The site on large ribosomal subunit protein uL29 poses a mixed chemical problem. Its helices present greasy leucines among charged lysines and glutamates, so a binder must cover hydrophobic patches while accommodating the polar groups beside them. Our binder is a nanobody, numbered sequentially along its chain rather than by an antibody scheme. All structures and binding outcomes here are computed, not measured.

Target sequence: MNDLKLLRSKLSTETIEELYKNLNLLKKELFNLRFQQALGELKNTSRFSLVKKSIARIKTELTKRSNSEEY

Starting nanobody: QVQLVESGGGLVQAGGSLRLSCAASGFTFSLFSMGWYRQAPGKEREFVAAITSNGSKTYYADSVKGRFTISRDNAKNTVYLQMNSLKPEDTAVYYCAVVSEALIGSPDGGLYWGQGTQVTVSS

The predicted pose of the binder on its target:
């Protein structure tokens, strides 16, 4: 997905603080999307997928930086 | 720190126009949907407009359709609200917000809120 590839590139240049802020905002949105899904009202499944994948990308970037503390 | 800073509010005559801007920082702006809400004195906050993260879809409250246009510039981390044909009923504090697409239209749809900018429309 072009959006996820572009996201990966942008995340590599962000501070750790910014990554955690993105993660917090995405987790709030994921909660809302799961609530809508449970009610049978979720119409935008592509957003749901993008939010989940974005959370995973951010967690991967945070792990990468944890493993590369010297840089 | 996440920051949303609204500007462009002011006093305008009925029938006039204003353009609101919202500068965003501290997060990946292009990842999130953005919106505008407003709150008049003594009233509940209400949804005005929203735009998806890539700008492909826009949403408007019925009271503003045809008069207001939301847009965004992801290169400048800025969302805009062009307000035309303003009426005294449009008088409110306007808030920029990071919005949940699942809750567009809900007064509680914001994930993060700006400080607001006053718009006053005189008759």
């Amino acid at each position: 997905m072009n959006d996820l590839k572009l996201l990966r590139s942008k995340l590599s240049t962000e501070t750790i603080e910014e990554l955690y802020k993105n993660l917090n905002l995405l987790k709030k949105e994921l909660f809302n999307l799961r609530f809508q899904q449970a009610l049978g009202e979720l119409k935008n499944t592509s957003r749901f997928s993008l939010v989940k994948k974005s959370i995973a990308r951010i967690k991967t970037e945070l792990t990468k930086r944890s493993n590369s503390e010297e840089y | 720190q996440v920051q949303l800073v609204e500007s462009g509010g002011g006093l305008v005559q009925a029938g006039g126009s204003l353009r609101l801007s919202c500068a965003a920082s501290g997060f990946t702006f292009s990842l999130f949907s953005m919106g505008w809400y407003r709150q008049a004195p003594g009233k509940e906050r209400e949804f005005v407009a929203a735009i998806t993260s890539n700008g492909s879809k826009t949403y408007y409250a019925d009271s503003v359709k045809g008069r207001f246009t939301i847009s965004r510039d992801n290169a400048k981390n800025t969302v805009y609200l062009q307000m035309n044909s303003l009426k005294p009923e449009d008088t409110a504090v306007y808030y920029c917000a990071v919005v949940s697409e699942a809750l567009i239209g809900s007064p509680d749809g914001g994930l993060y809120w700006g400080q607001g900018t006053q718009v006053t429309v005189s008759s």

In the starting model, the binder's CDR1 loop lies against target Leu7, Leu25 and Leu26, while CDR3 covers the stretch from target Lys28 to Leu33. Each round applies one or more swaps to the parent, the best design so far.

## Round 1: Ser30 and Tyr112

Problem: How does S30P + Y112D affect the bound state?

Solution: It is predicted to be stabilised. In CDR1, Pro30 gives up serine's hydrogen bond to target Lys10. In CDR3, Tyr112 only grazes target Leu25, whereas Asp112 forms a salt bridge with target Lys21. The charge pair may help, though either swap could be responsible. Both carry forward.

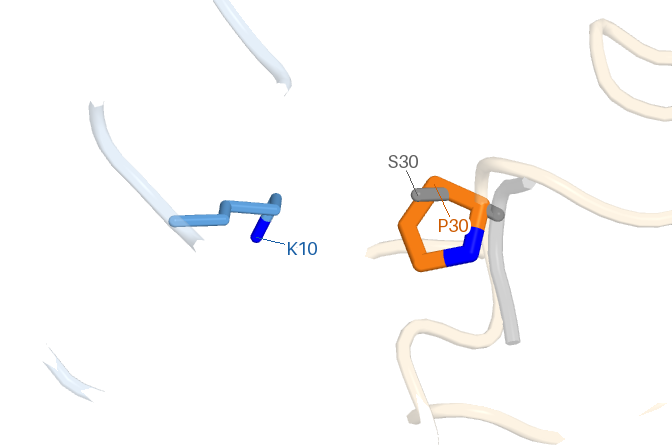
S30P near target Lys10, with the old side chain gray, the new one orange and target residues blue. Dashes in these pictures mark polar contacts in a single prediction; the text counts only contacts that most of the models share.

## Round 2: Ala102

Problem: Is A102W beneficial, detrimental or neutral?

Solution: Strongly detrimental, by prediction. Ala102 in CDR3 nestles against target Asn32 and Leu33. Tryptophan keeps Leu33 and reaches target Leu42 but leaves Asn32, and binder Glu101 loses its backbone hydrogen bond to target Glu29. The bulky ring probably displaces the loop.

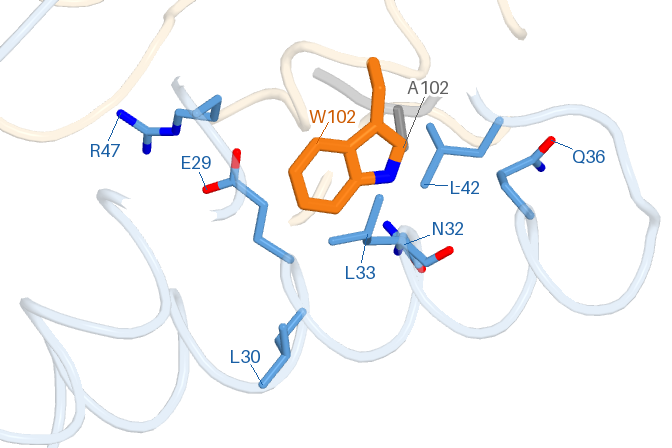
A102W with target Asn32, Leu33 and Leu42.

## Round 3: Gly26 and Leu111

Problem: Is the binder improved by G26L + L111V?

Solution: It appears not; predicted binding worsens sharply. Like the glycine it replaces, CDR1's Leu26 only brushes target Glu18 and Lys21. In CDR3, the shorter Val111 still holds target Lys28 but trades Glu29 for Leu25, and the binder's Glu101 backbone again releases Glu29. That may be costly, but the swaps cannot be judged separately.

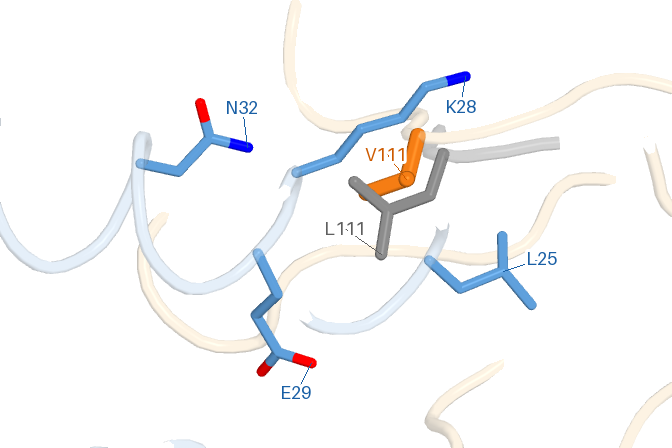
L111V with target Leu25, Lys28 and Glu29.

## Round 4: Glu101

Problem: What should E101N do to complex formation?

Solution: It is predicted to favour it. Asn101 in CDR3 keeps the backbone bond to target Glu29 and the packing on target Arg47, while its side chain bonds to Glu29 in place of target Asn44. Binder Ala102 also gains contact with target Gln36. A neutral hydrogen-bond donor plausibly suits the acidic Glu29 better than another negative charge does. This becomes the parent.

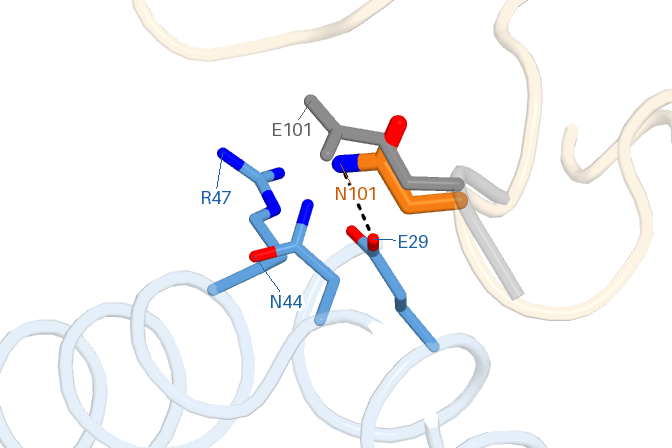
E101N with target Glu29, Asn44 and Arg47.

## Round 5: Gly26 and Leu31

Problem: Can G26V + L31Q out-bind the parent?

Solution: No, it is predicted to fall far short. The parent's Gly26 contributes little contact, but its CDR1 neighbour Leu31 rests on target Asp3 and Leu26, with a backbone bond to target Arg47. The variant cannot be placed reliably. A polar glutamine may suit the leucine contact poorly, though the valine could also be responsible.

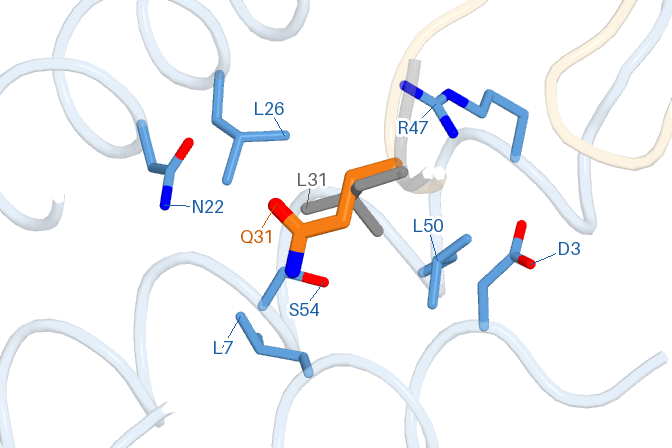
L31Q overlaid on the parent's pose, with target Asp3, Leu26 and Arg47.

## Round 6: Phe27 and Ser53

Problem: True or false: F27M + S53E would favour binding.

Solution: False; it is predicted to disfavour binding heavily. Phe27 in CDR1 lies on target Leu25, but methionine merely skims target Glu14 and Asn22. In CDR2, Glu53 replaces a hydrogen bond to target Asp3 with a salt bridge to Arg47 and packing on Leu50. Binder Leu31, Asn101 and Leu111 all lose contacts, although Asn101 gains target Asn44. The new salt bridge apparently cannot offset the wider disruption.

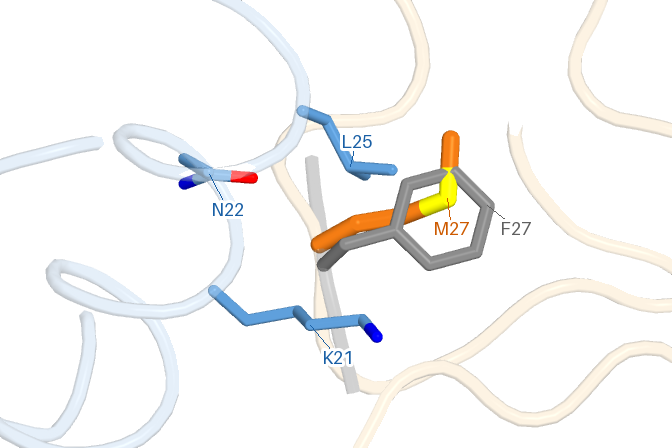
F27M with target Asn22 and Leu25.

## Round 7: Gly26, Thr28 and Asn101

Problem: What is the impact of G26D + T28Y + N101S on the bound state?

Solution: The model has it stabilised. Asp26 turns a glancing contact into a salt bridge with target Lys21, despite the like charge of target Glu18 nearby. In CDR1, Tyr28 exchanges threonine's side-chain bonds to target Glu14 and Asn22 for packing on Leu7 and Lys10, keeping the backbone bond to Asn22. Ser101 leaves target Arg47 but stays bonded to Glu29.

Elsewhere, binder Leu31 gains target Leu50 and binder Val98 gains Leu25, while binder Pro30 and Ser53 lose contacts. Better hydrophobic coverage and charge pairing may share the credit. All three swaps carry forward.

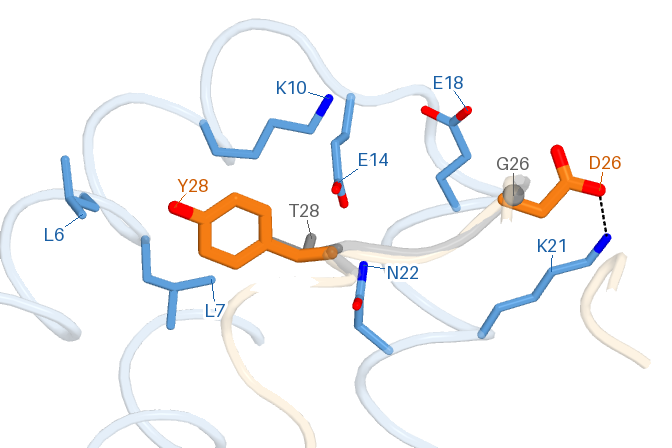
T28Y and G26D with target Leu7, Lys10, Glu18, Lys21 and Asn22.

## Round 8: Phe27 and Asp112

Problem: Choose a label for F27L + D112S: beneficial, detrimental or neutral.

Solution: Detrimental, the prediction says. Leu27 only grazes target Asn22 and Leu25, and binder Val98 loses Leu25 too, although binder Asp26 gains contacts with target Glu18 and Asn22. Asp112 has no salt bridge in this parent and, like serine, scarcely reaches Leu25. Thinner coverage of that leucine is the likelier cause.

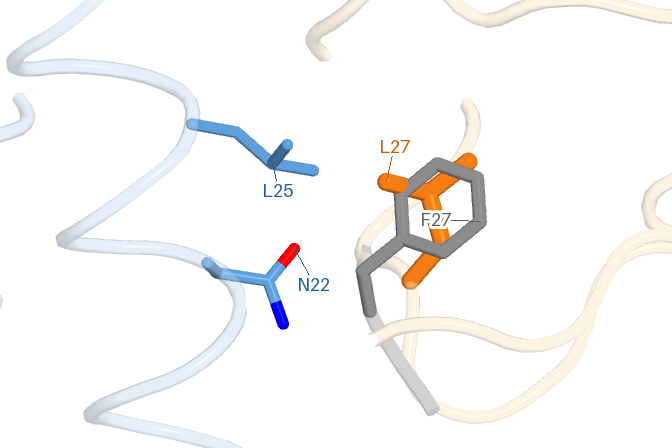
F27L with target Asn22 and Leu25.

## Round 9: Phe27, Ser101 and Leu111

Problem: Does F27H + S101H + L111K improve the binder?

Solution: It seems not; predicted binding is much worse. No dependable pose emerges. The swaps alter the packing on target Leu25, enlarge the partner of target Glu29 and put a positive charge where leucine meets target Lys28. Any of these could hurt.

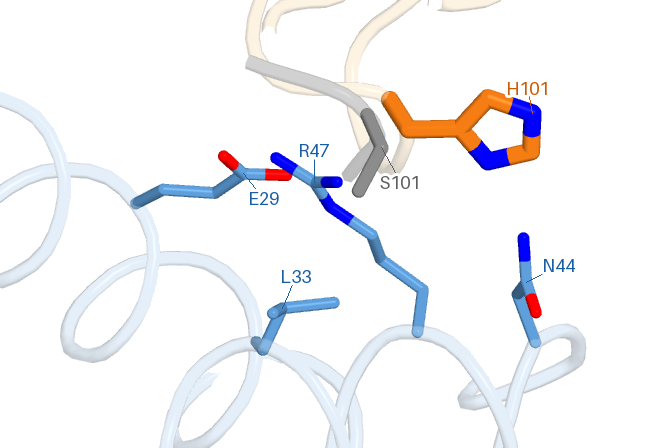
S101H overlaid on the parent's pose, with target Glu29 and Arg47.

## Round 10: Leu111

Problem: Predict the effect of L111W on complex formation.

Solution: It is expected to be strongly disfavoured. Tryptophan still lies against target Lys28 and Glu29 but loses the backbone hydrogen bond to Lys28, even as binder Asp112 gains a salt bridge to that lysine. The large ring likely pushes the backbone out of position.

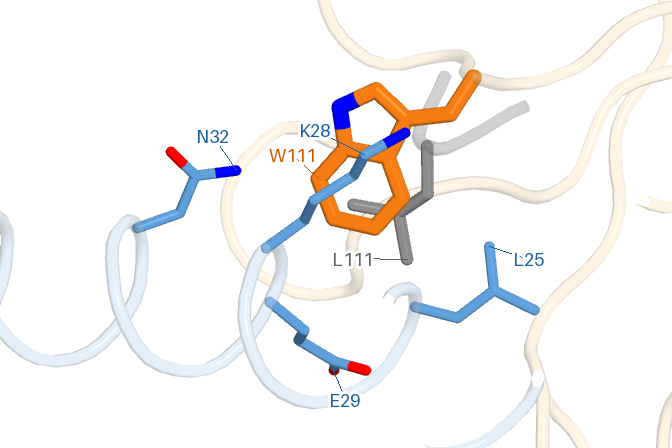
L111W with target Lys28 and Glu29.

## Round 11: Leu31 and Ala102

Problem: Can L31R + A102W bind better than the parent?

Solution: No, it trails badly in the prediction. The parent's Leu31 sits among target Leu7, Leu26 and Leu50, an unwelcoming place for arginine's charge. Its Ala102 fits against target Asn32, Leu33 and Gln36. The variant has no trustworthy pose, and since tryptophan alone hurt in round 2, arginine's share is unknown.

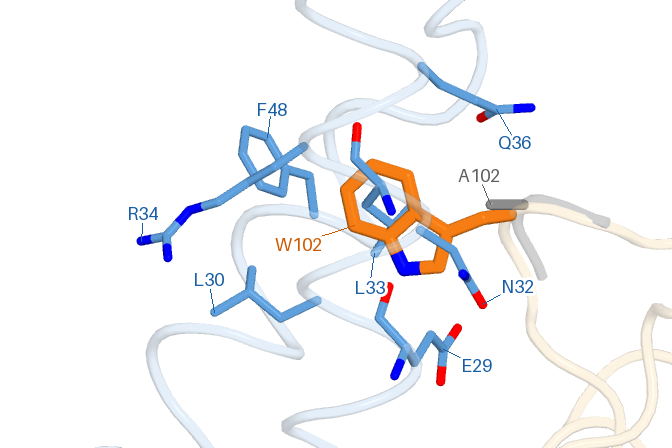
A102W overlaid on the parent's pose, with target Asn32, Leu33 and Gln36.

## Round 12: Ala102 and Leu111

Problem: True or false: A102V + L111W would strengthen binding.

Solution: False; computed binding is far weaker. Val102 keeps alanine's packing partners but loses the backbone bond to target Gln36. Trp111 again drops its bond to target Lys28, and binder Ser101 loses its backbone bond to target Glu29. Extra bulk seems to unseat CDR3, though tryptophan alone could explain the outcome.

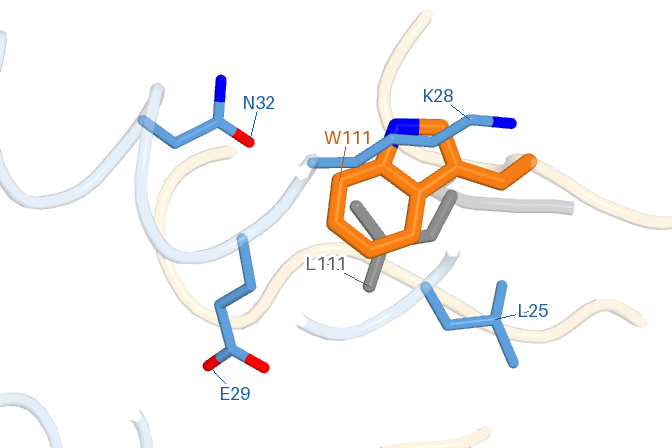
L111W with target Leu25, Lys28 and Glu29.

## Round 13: Phe27 and Asp112

Problem: How would you characterise the bound state after F27R + D112E?

Solution: It is severely destabilised in the model, with no convincing pose. Glutamate conserves the charge of the peripheral Asp112, whereas arginine replaces the ring on target Leu25 with a charged chain. Arginine is therefore the stronger suspect.

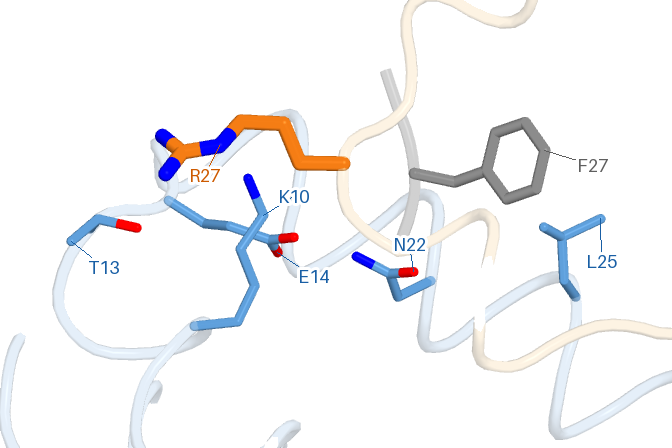
F27R overlaid on the parent's pose, with target Asn22 and Leu25.

## Round 14: Phe32, Ser101 and Leu103

Problem: Is F32S + S101G + L103P helpful, harmful or neutral?

Solution: Very harmful, as predicted here, and the pose is uncertain. The swaps remove CDR1's ring from target Leu25 and Leu26, delete the hydroxyl that bonds to target Glu29, and put a rigid proline where CDR3 meets target Asn32. Their individual costs are unresolved.

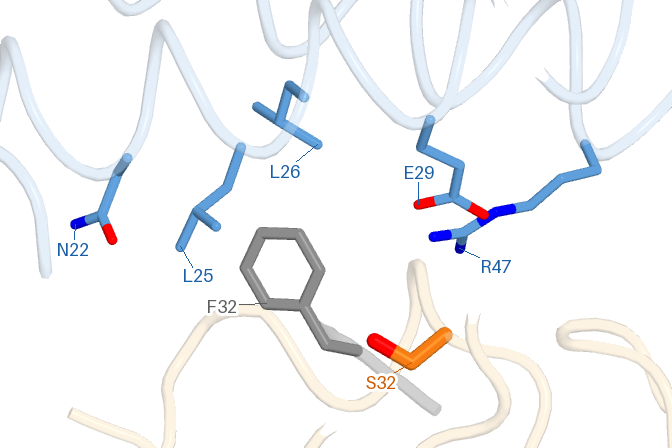
F32S with target Leu25 and Leu26.

## Round 15: Phe27

Problem: Is the binder improved by F27H?

Solution: Apparently not; predicted binding falls steeply. This swap alone leaves the complex without a reliable pose. Histidine is aromatic, but smaller and more polar than phenylalanine, suggesting that target Leu25 needs a broad hydrophobic face here.

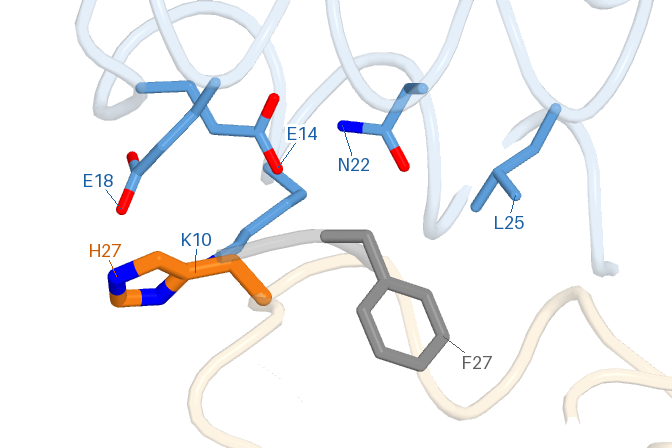
F27H overlaid on the parent's pose, with target Asn22 and Leu25.

## Round 16: Phe32

Problem: What outcome do you expect from F32L for complex formation?

Solution: It is predicted to be greatly disfavoured. Binder Phe32 spans target Leu25 and Leu26, and with leucine there the nanobody has no credible placement. Hydrophobicity alone seems insufficient; the ring's size and flat shape probably matter.

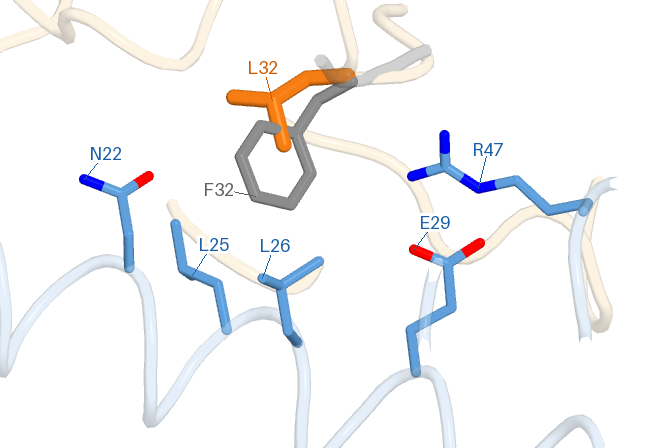
F32L with target Leu25 and Leu26.

## Round 17: Asn54 and Ala102

Problem: Can N54R + A102R outdo the parent?

Solution: No, its predicted binding is far poorer, and its pose is unresolved. Asn54 in CDR2 has no lasting target contact, while Ala102 fits closely against target Asn32, Leu33 and Gln36. Crowding by Arg102 would match the earlier results at that position, though Arg54 may contribute.

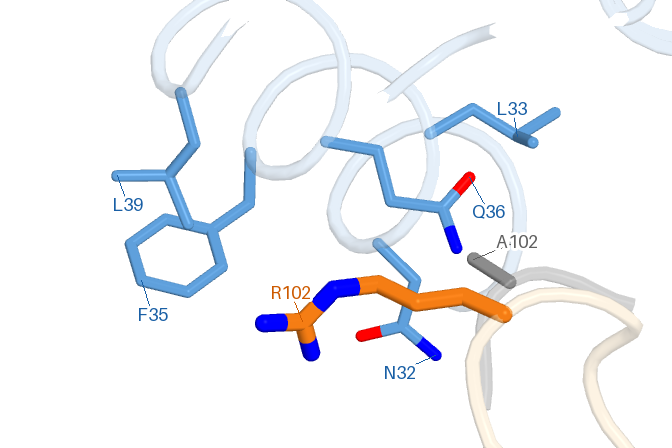
A102R with target Asn32, Leu33 and Gln36.

## What the target wants

The best design is the round 7 variant, which differs from the start by G26D + T28Y + S30P + E101S + Y112D. It has a confidently modelled interface and is predicted to bind far better than the starting nanobody.

Final sequence: QVQLVESGGGLVQAGGSLRLSCAASDFYFPLFSMGWYRQAPGKEREFVAAITSNGSKTYYADSVKGRFTISRDNAKNTVYLQMNSLKPEDTAVYYCAVVSSALIGSPDGGLDWGQGTQVTVSS

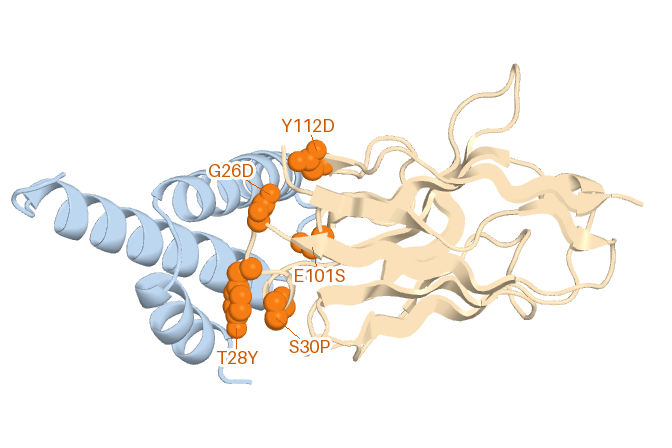
The final complex, with the target pale blue, the binder pale orange and side chains that differ from the start as orange spheres.

The predictions favour a hydrophobic CDR1 core: binder Phe27 and Phe32 over target Leu25, with Leu31 among the neighbouring target leucines. At its edge, binder Asp26 pairs with target Lys21 and Tyr28 covers target Leu7 and Lys10, though these swaps were only tested as part of a group.

In CDR3, they favour a small, neutral hydrogen-bond donor at position 101 for target Glu29, alanine at 102 against target Asn32, Leu33 and Gln36, and leucine at 111 beside target Lys28.

They argue against shrinking either phenylalanine or making it polar, adding bulk at 102 or 111, and accepting a new salt bridge at the expense of core packing or backbone hydrogen bonds.